# Fitting a helical minibinder to a fish SH2 domain

A binder for this site had to place greasy side chains against a few exposed rings while satisfying the charges and backbone groups around them. The target was an SH2 domain-containing protein from Atherinomorphae, possibly a single domain of it, and the binder was a 76-residue miniprotein. All structures and binding outcomes here came from computation, and none was measured.

Target: MVQLPDSVFIESTETSFVEKLFKDEPIPPQDGLYGIRNSGTKTSKVLVVWDTSIGKARNYRLFEENGCIFLESELTFPNLSALIEHYHCHPLPHHGSLCLQKPYSRTLSF

Starting binder: GPGAAAPGDYLSEREIAEEHEEYLPEFRRLFRRVEGNPALYEELQGLVDDLNEVDNESQLRAFQRRFERTRRRVAQ

The two are predicted to dock like this:
Amino acid sequence: MVQLPDSVFIESTETSFVEKLFKDEPIPPQDGLYGIRNSGTKTSKVLVVWDTSIGKARNYRLFEENGCIFLESELTFPNLSALIEHYHCHPLPHHGSLCLQKPYSRTLSF
Amino acid sequence: GPGAAAPGDYLSEREIAEEHEEYLPEFRRLFRRVEGNPALYEELQGLVDDLNEVDNESQLRAFQRRFERTRRRVAQ
């Protein structure tokens, strides 16, 4: 079972804000670093995944239907943890080699 | 403000899901056709990102215009 830090849930509707959080960490973001933001509609979430080949994040809207969660309807999961576990081991849709790796975990400063 | 975040312009979750279902088989077809063409492959990946960021009608129309231009380029 995958365990997610609270920091992976990012209170923003903007991909650029998530990208700034990724780039503000002491270690440069690596492939598969991910966070979960709100969509602009605020009723769904978006998986935001760093892609070093373009120096930017990719976006995957998280769909929920009939008690399932998915990125594309051909492959559904019973919950977010199962979805994350699957895409840790398999490339994200339409990307040949990009997998989920580390969840975003902010360095607390006081 | 004009063009940025028009409150009455948002799509419902059902409408967004329907657009994704409509474009999914088209993306699969196009990605197969551009295999071995890195520039077009990257252009298609950018379109997937655009679709995944669509929240409102203005963004949907912009995505659709870009999608149609790219589809015509792939067909040539």
């Amino acid at each position: 079972m995958v365990q997610l830090p609270d920091s992976v849930f990012i209170e923003s509707t903007e991909t650029s804000f998530v990208e700034k959080l990724f780039k503000d960490e002491p270690i440069p973001p690596q492939d598969g670093l991910y966070g979960i933001r709100n969509s602009g509609t605020k009723t769904s979430k978006v998986l935001v995944v760093w892609d070093t080949s373009i120096g930017k994040a990719r976006n995957y809207r998280l769909f929920e239907e009939n008690g399932c969660i998915f990125l594309e309807s051909e492959l559904t999961f019973p919950n977010l943890s199962a979805l994350i576990e699957h895409y840790h081991c398999h490339p994200l849709p339409h990307h040949g080699s990009l997998c989920l790796q580390k969840p975003y975990s902010r360095t607390l400063s006081f | 403000g004009p063009g940025a975040a028009a409150p009455g312009d948002y799509l419902s979750e059902r409408e967004i899901a329907e657009e994704h279902e409509e474009y999914l088989p088209e993306f699969r077809r196009l990605f197969r056709r551009v295999e071995g063409n890195p520039a077009l492959y990257e252009e298609l990946q950018g379109l997937v990102d655009d679709l995944n960021e669509v929240d409102n009608e203005s963004q949907l129309r912009a995505f659709q215009r870009r999608f149609e231009r790219t589809r015509r380029r792939v067909a040539q």

The binder's first helix ran from the target's T41 loop past F63 to E72 and E74. Its second helix met the target's R58–R61 strand, and both helices touched the target's H94. The starting design served as the first lead.

Round 1. I16Y was predicted to impair binding. Like the isoleucine in the first helix, the tyrosine lay against the target's R61 and F63, but the binder's N52 lost its hydrogen bond to the R61 backbone and D55 left the target's T41. The larger ring probably nudged the neighbouring contacts out of place.

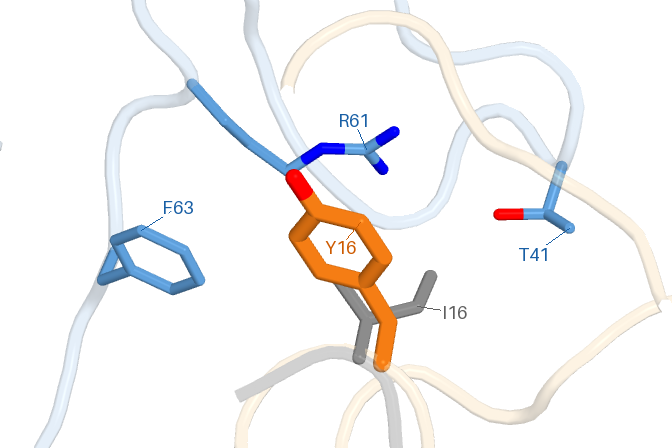
I16Y beside the target's T41, R61 and F63, with the old side chain gray, the new one orange and target residues blue. The close-ups each come from a single predicted structure, whose polar contacts are dashed; the text counts only contacts that most of the models share.

Round 2. F27W, D49T and E53W together ranked far lower, and the model could not place the variant reliably. The binder's F27 had only grazed the target's H94, whereas D49 had paired with the target's R58, and both D49 and E53 had hydrogen-bonded to N59. Lost polar anchors or added bulk could have been responsible.

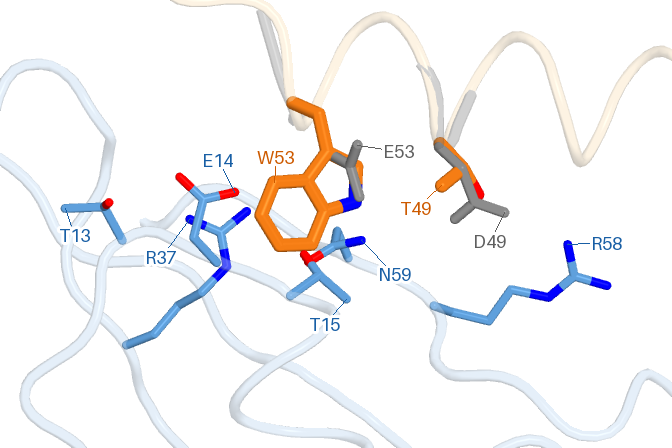
E53W and D49T, laid onto the earlier pose, near the target's T15, R37, R58 and N59.

Round 3. With A17Y, E42Y and D49Y, the design was much less likely to bind, by the model. No dependable binding mode emerged. The substitutions removed both acids that had paired with the target's R58 and put a large ring where alanine had touched its F63, so no single cause could be assigned.

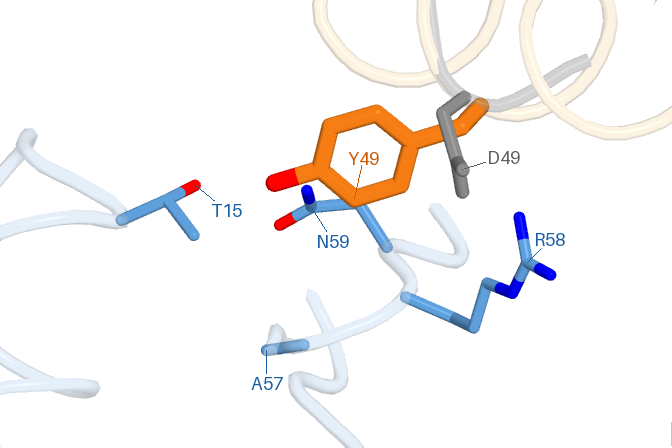
D49Y, laid onto the earlier pose, near the target's T15, A57, R58 and N59.

Round 4. E13S, L24H and N52R were predicted to diminish binding greatly, leaving the binder's placement uncertain. E13 had hydrogen-bonded to the target's T41, T43 and S44, which a short serine would struggle to reach. L24 had rested on the target's E72, and N52 had held the backbone of N59 and R61, a positively charged stretch that may not welcome arginine.

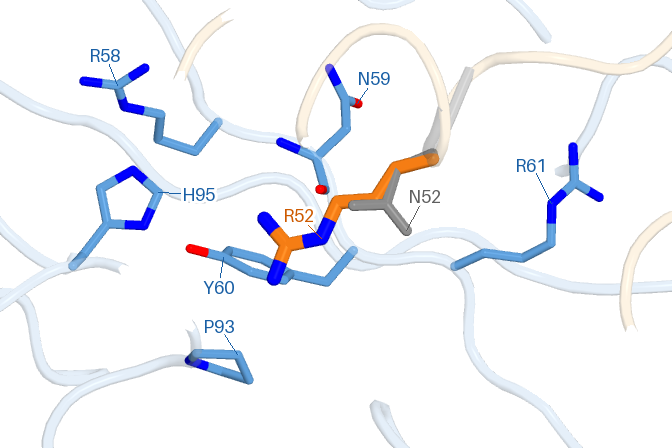
N52R, laid onto the earlier pose, near the target's R58–R61, P93 and H95.

Round 5. The variant carrying Y10F, A17V and Q45F was expected to be a much weaker binder. F10 and V17 kept their predecessors' contacts. F45 lay against the target's R58, H94 and H95 but could not make the glutamine's hydrogen bonds, and the binder's E21 came close to the like-charged E65 of the target. Either change could have contributed.

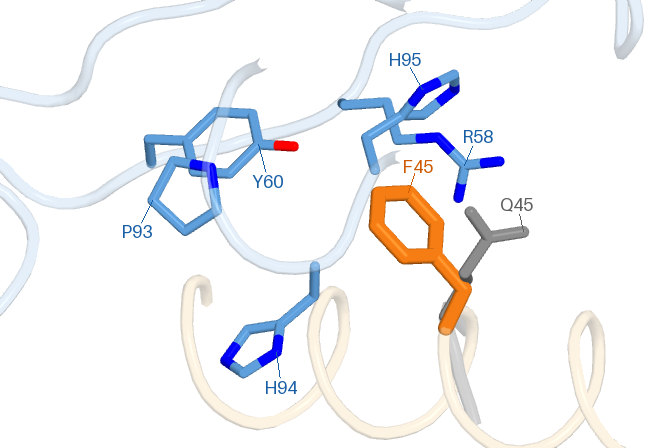
Q45F among the target's R58, Y60, P93, H94 and H95.

Round 6. L24Y was predicted to improve binding and became the current lead. The leucine in the first helix had touched only the target's E72, while the tyrosine kept that contact and also reached H94. Its longer, flat side chain plausibly filled space between the two.

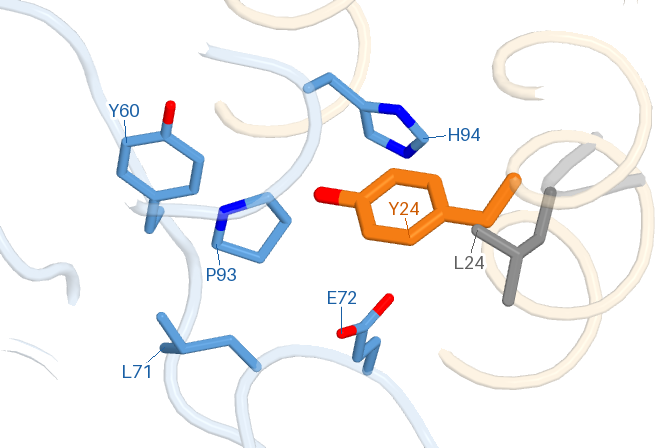
L24Y beside the target's Y60, L71, E72, P93 and H94.

Round 7. E21R, F27W and D49Y ranked far below the current lead. The binder settled in a different orientation, with R21 paired to the target's E74, W27 moved from H94 to the fringe of R58, and Y49 displaced from R58 and N59. A new salt bridge evidently did not make up for the rearrangement.

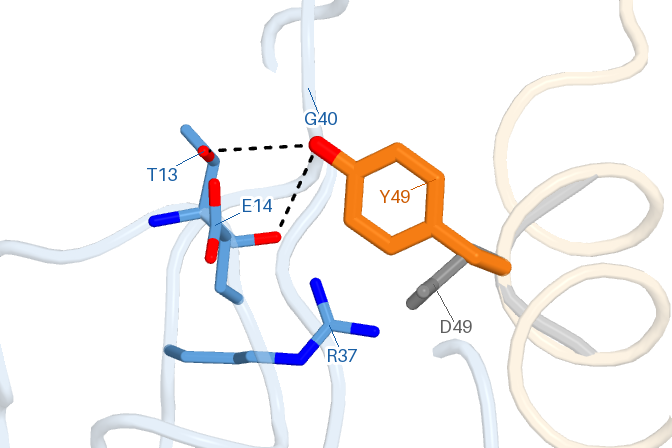
D49Y, with the old binder laid onto the new pose, near the target's T13, E14, R37 and G40.

Round 8. F31M left predicted binding essentially unchanged, and the lead kept F31. Methionine lay against the target's H94 as phenylalanine had, which suggested that this first-helix position needed nonpolar contact more than a ring.

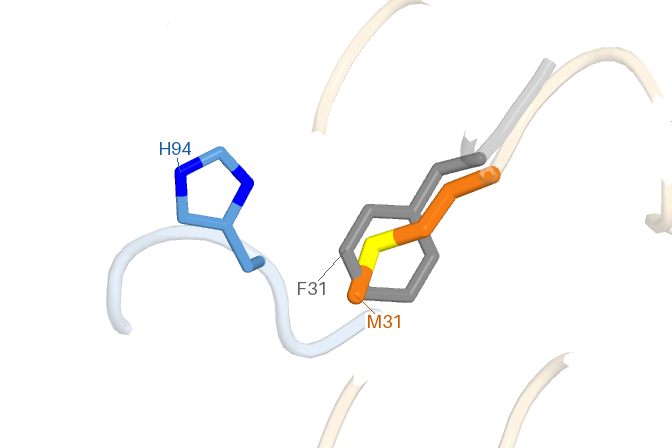
F31M against the target's H94.

Round 9. E42A was expected to give a weaker binder. Alanine could not replace the second-helix glutamate's salt bridge to the target's R58. The binder's D49 and N52 also lost hydrogen bonds to the target's backbone, despite new ones from D49 to H95 and E53 to T15. The charge pair may have helped hold the helix against the strand.

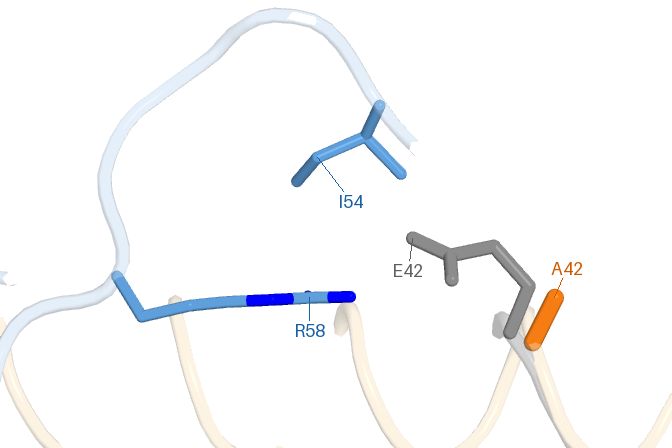
E42A near the target's I54 and R58.

Round 10. A17L ranked about level with the current lead and was not kept. Leucine extended the alanine's contact with the target's F63 to F70 as well. That aromatic patch had room for it, but the contacts did not explain why no gain followed.

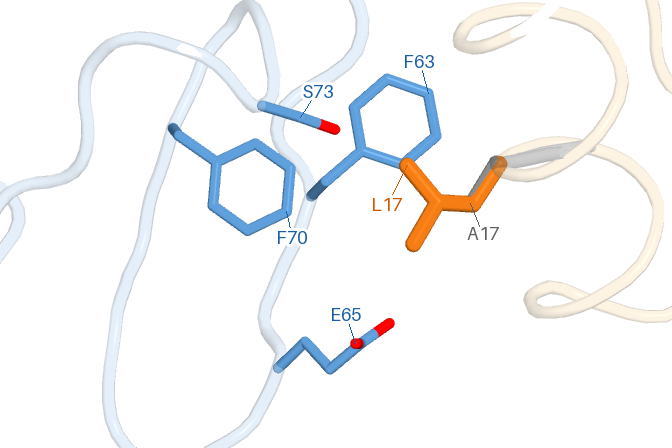
A17L beside the target's F63, E65, F70 and S73.

Round 11. L11E, E13Y and F31Q were predicted to impair binding severely, and no trustworthy complex resulted. L11 had only brushed the target's T41. E13, however, had bound that loop and, in this lead, paired with the target's R61, while F31 had covered H94. Losing the carboxylate was a plausible cause, though not an isolated one.

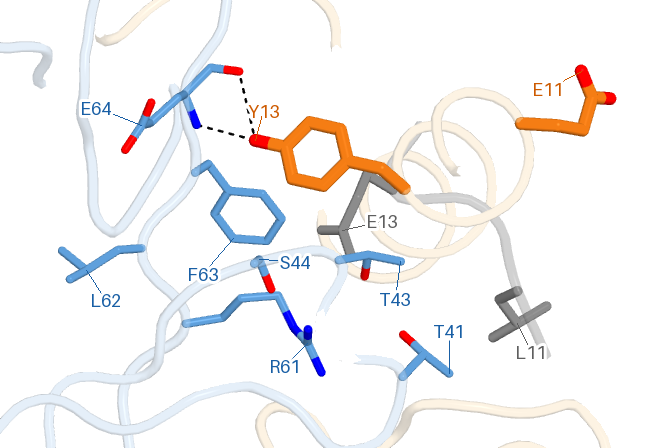
E13Y and L11E near the target's T41, T43, S44 and R61–E64.

Round 12. E53T made no appreciable difference to predicted binding, so the lead stood. Threonine, at the end of the second helix, stayed against the target's N59 without the glutamate's hydrogen bond, which therefore seemed dispensable.

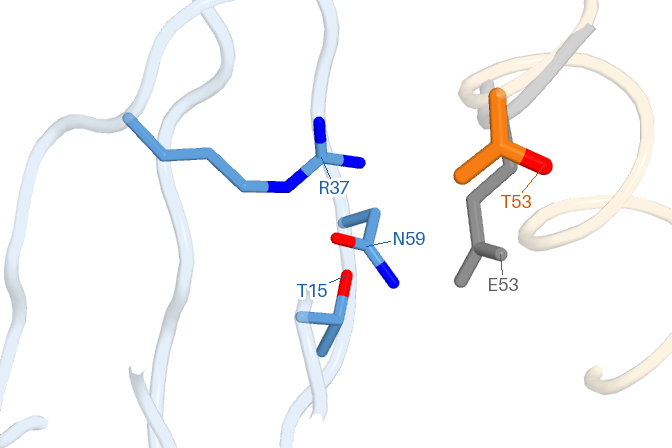
E53T near the target's T15, R37 and N59.

Round 13. E53S was about as likely to bind as the current lead, by the model, and was also set aside. Serine merely skimmed the target's R37, N59 and R61. Together with the threonine result, this implied that position 53 contributed little.

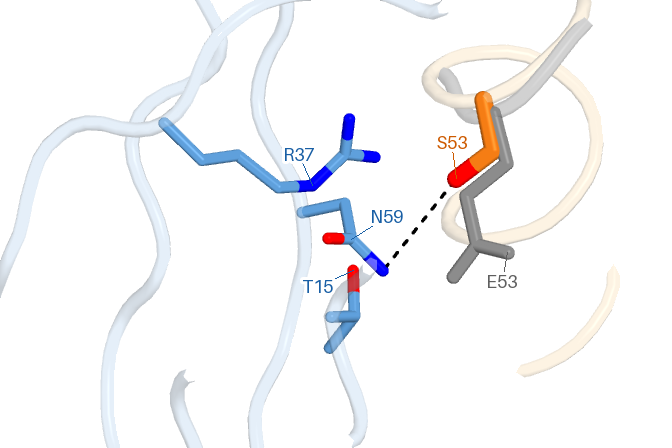
E53S near the target's T15, R37 and N59.

Round 14. Combining E21K, R28Q and Q45E was predicted to diminish binding sharply. K21 touched the target's S73 without the former hydrogen bond, and Q28 gave up the salt bridge to E74. E45 paired with the target's R58, but the binder's E42 lost that partner, and D49 and N52 lost bonds to the target's backbone. The new acid may simply have competed with the old one.

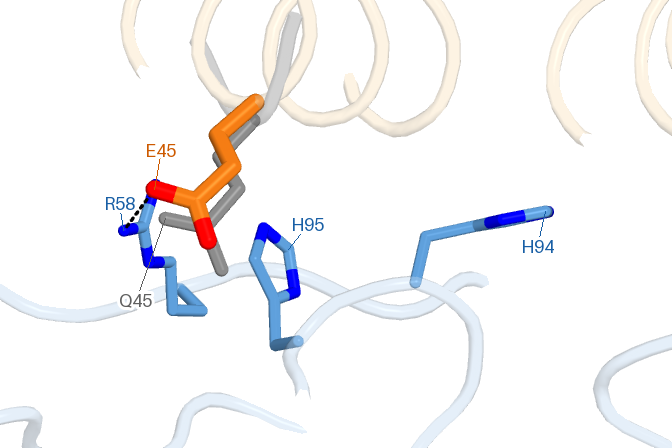
Q45E beside the target's R58, H94 and H95.

Round 15. Y10E, E13M and E21Y ranked far lower, with no convincing placement on the target. Y10 had covered the target's G40 and T41, and E21 had hydrogen-bonded to S73. Methionine could not reproduce E13's polar contacts with the T41 loop and R61, though its share of the loss was unknown.

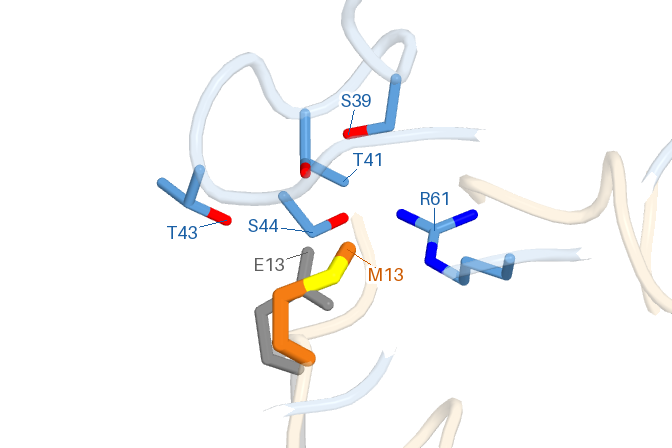
E13M, laid onto the earlier pose, near the target's S39, T41, T43, S44 and R61.

Round 16. A17L, E21R and E53T together were predicted to boost binding, and all were carried forward. L17 met the target's F63 and F70, and T53 rested on N59. R21 kept a hydrogen bond to the target's S73 and added a salt bridge to E65. The binder's Y24 gained a backbone hydrogen bond with H94, while Q45 and D49 lost their polar links to R58. Since A17L and E53T had each been neutral, the arginine was a likely contributor, but it was never tried alone and had belonged to a far lower-ranking set in round 7.

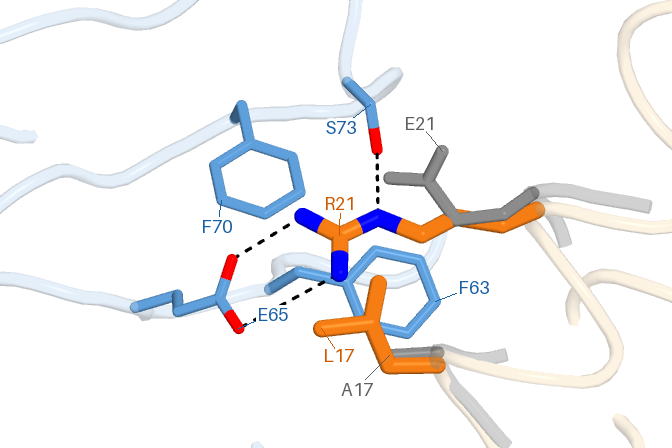
A17L and E21R beside the target's F63, E65, F70 and S73.

The best design overall carried A17L, E21R, L24Y and E53T. It ranked far higher than the starting binder, and its interface was predicted with confidence.

Final binder: GPGAAAPGDYLSEREILEEHREYYPEFRRLFRRVEGNPALYEELQGLVDDLNTVDNESQLRAFQRRFERTRRRVAQ

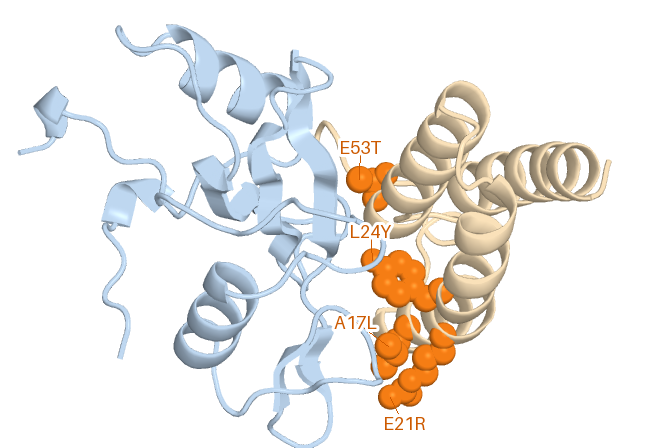
The final complex, with the target pale blue, the binder pale orange and the side chains that differ from the start as orange spheres.

For this target, the predictions favored a nonpolar core with charges matched around it. The clearest single-substitution evidence supported tyrosine at binder position 24, spanning the target's E72 and H94, an acid at 42 facing R58, and isoleucine rather than tyrosine at 16. Position 31 accepted phenylalanine or methionine, 17 accepted alanine or leucine, and 53 tolerated small polar residues.

Evidence from combined substitutions was less direct. It favored arginines at binder positions 21 and 28, opposite the target's E65 and E74, and glutamate at 13 for the T41 loop and R61. It also favored keeping the binder's Q45, D49 and N52 as hydrogen-bonding partners along the R58–R61 strand and H94. The changes to avoid, by the model, were stripping out these polar anchors and putting bulky aromatics in their place.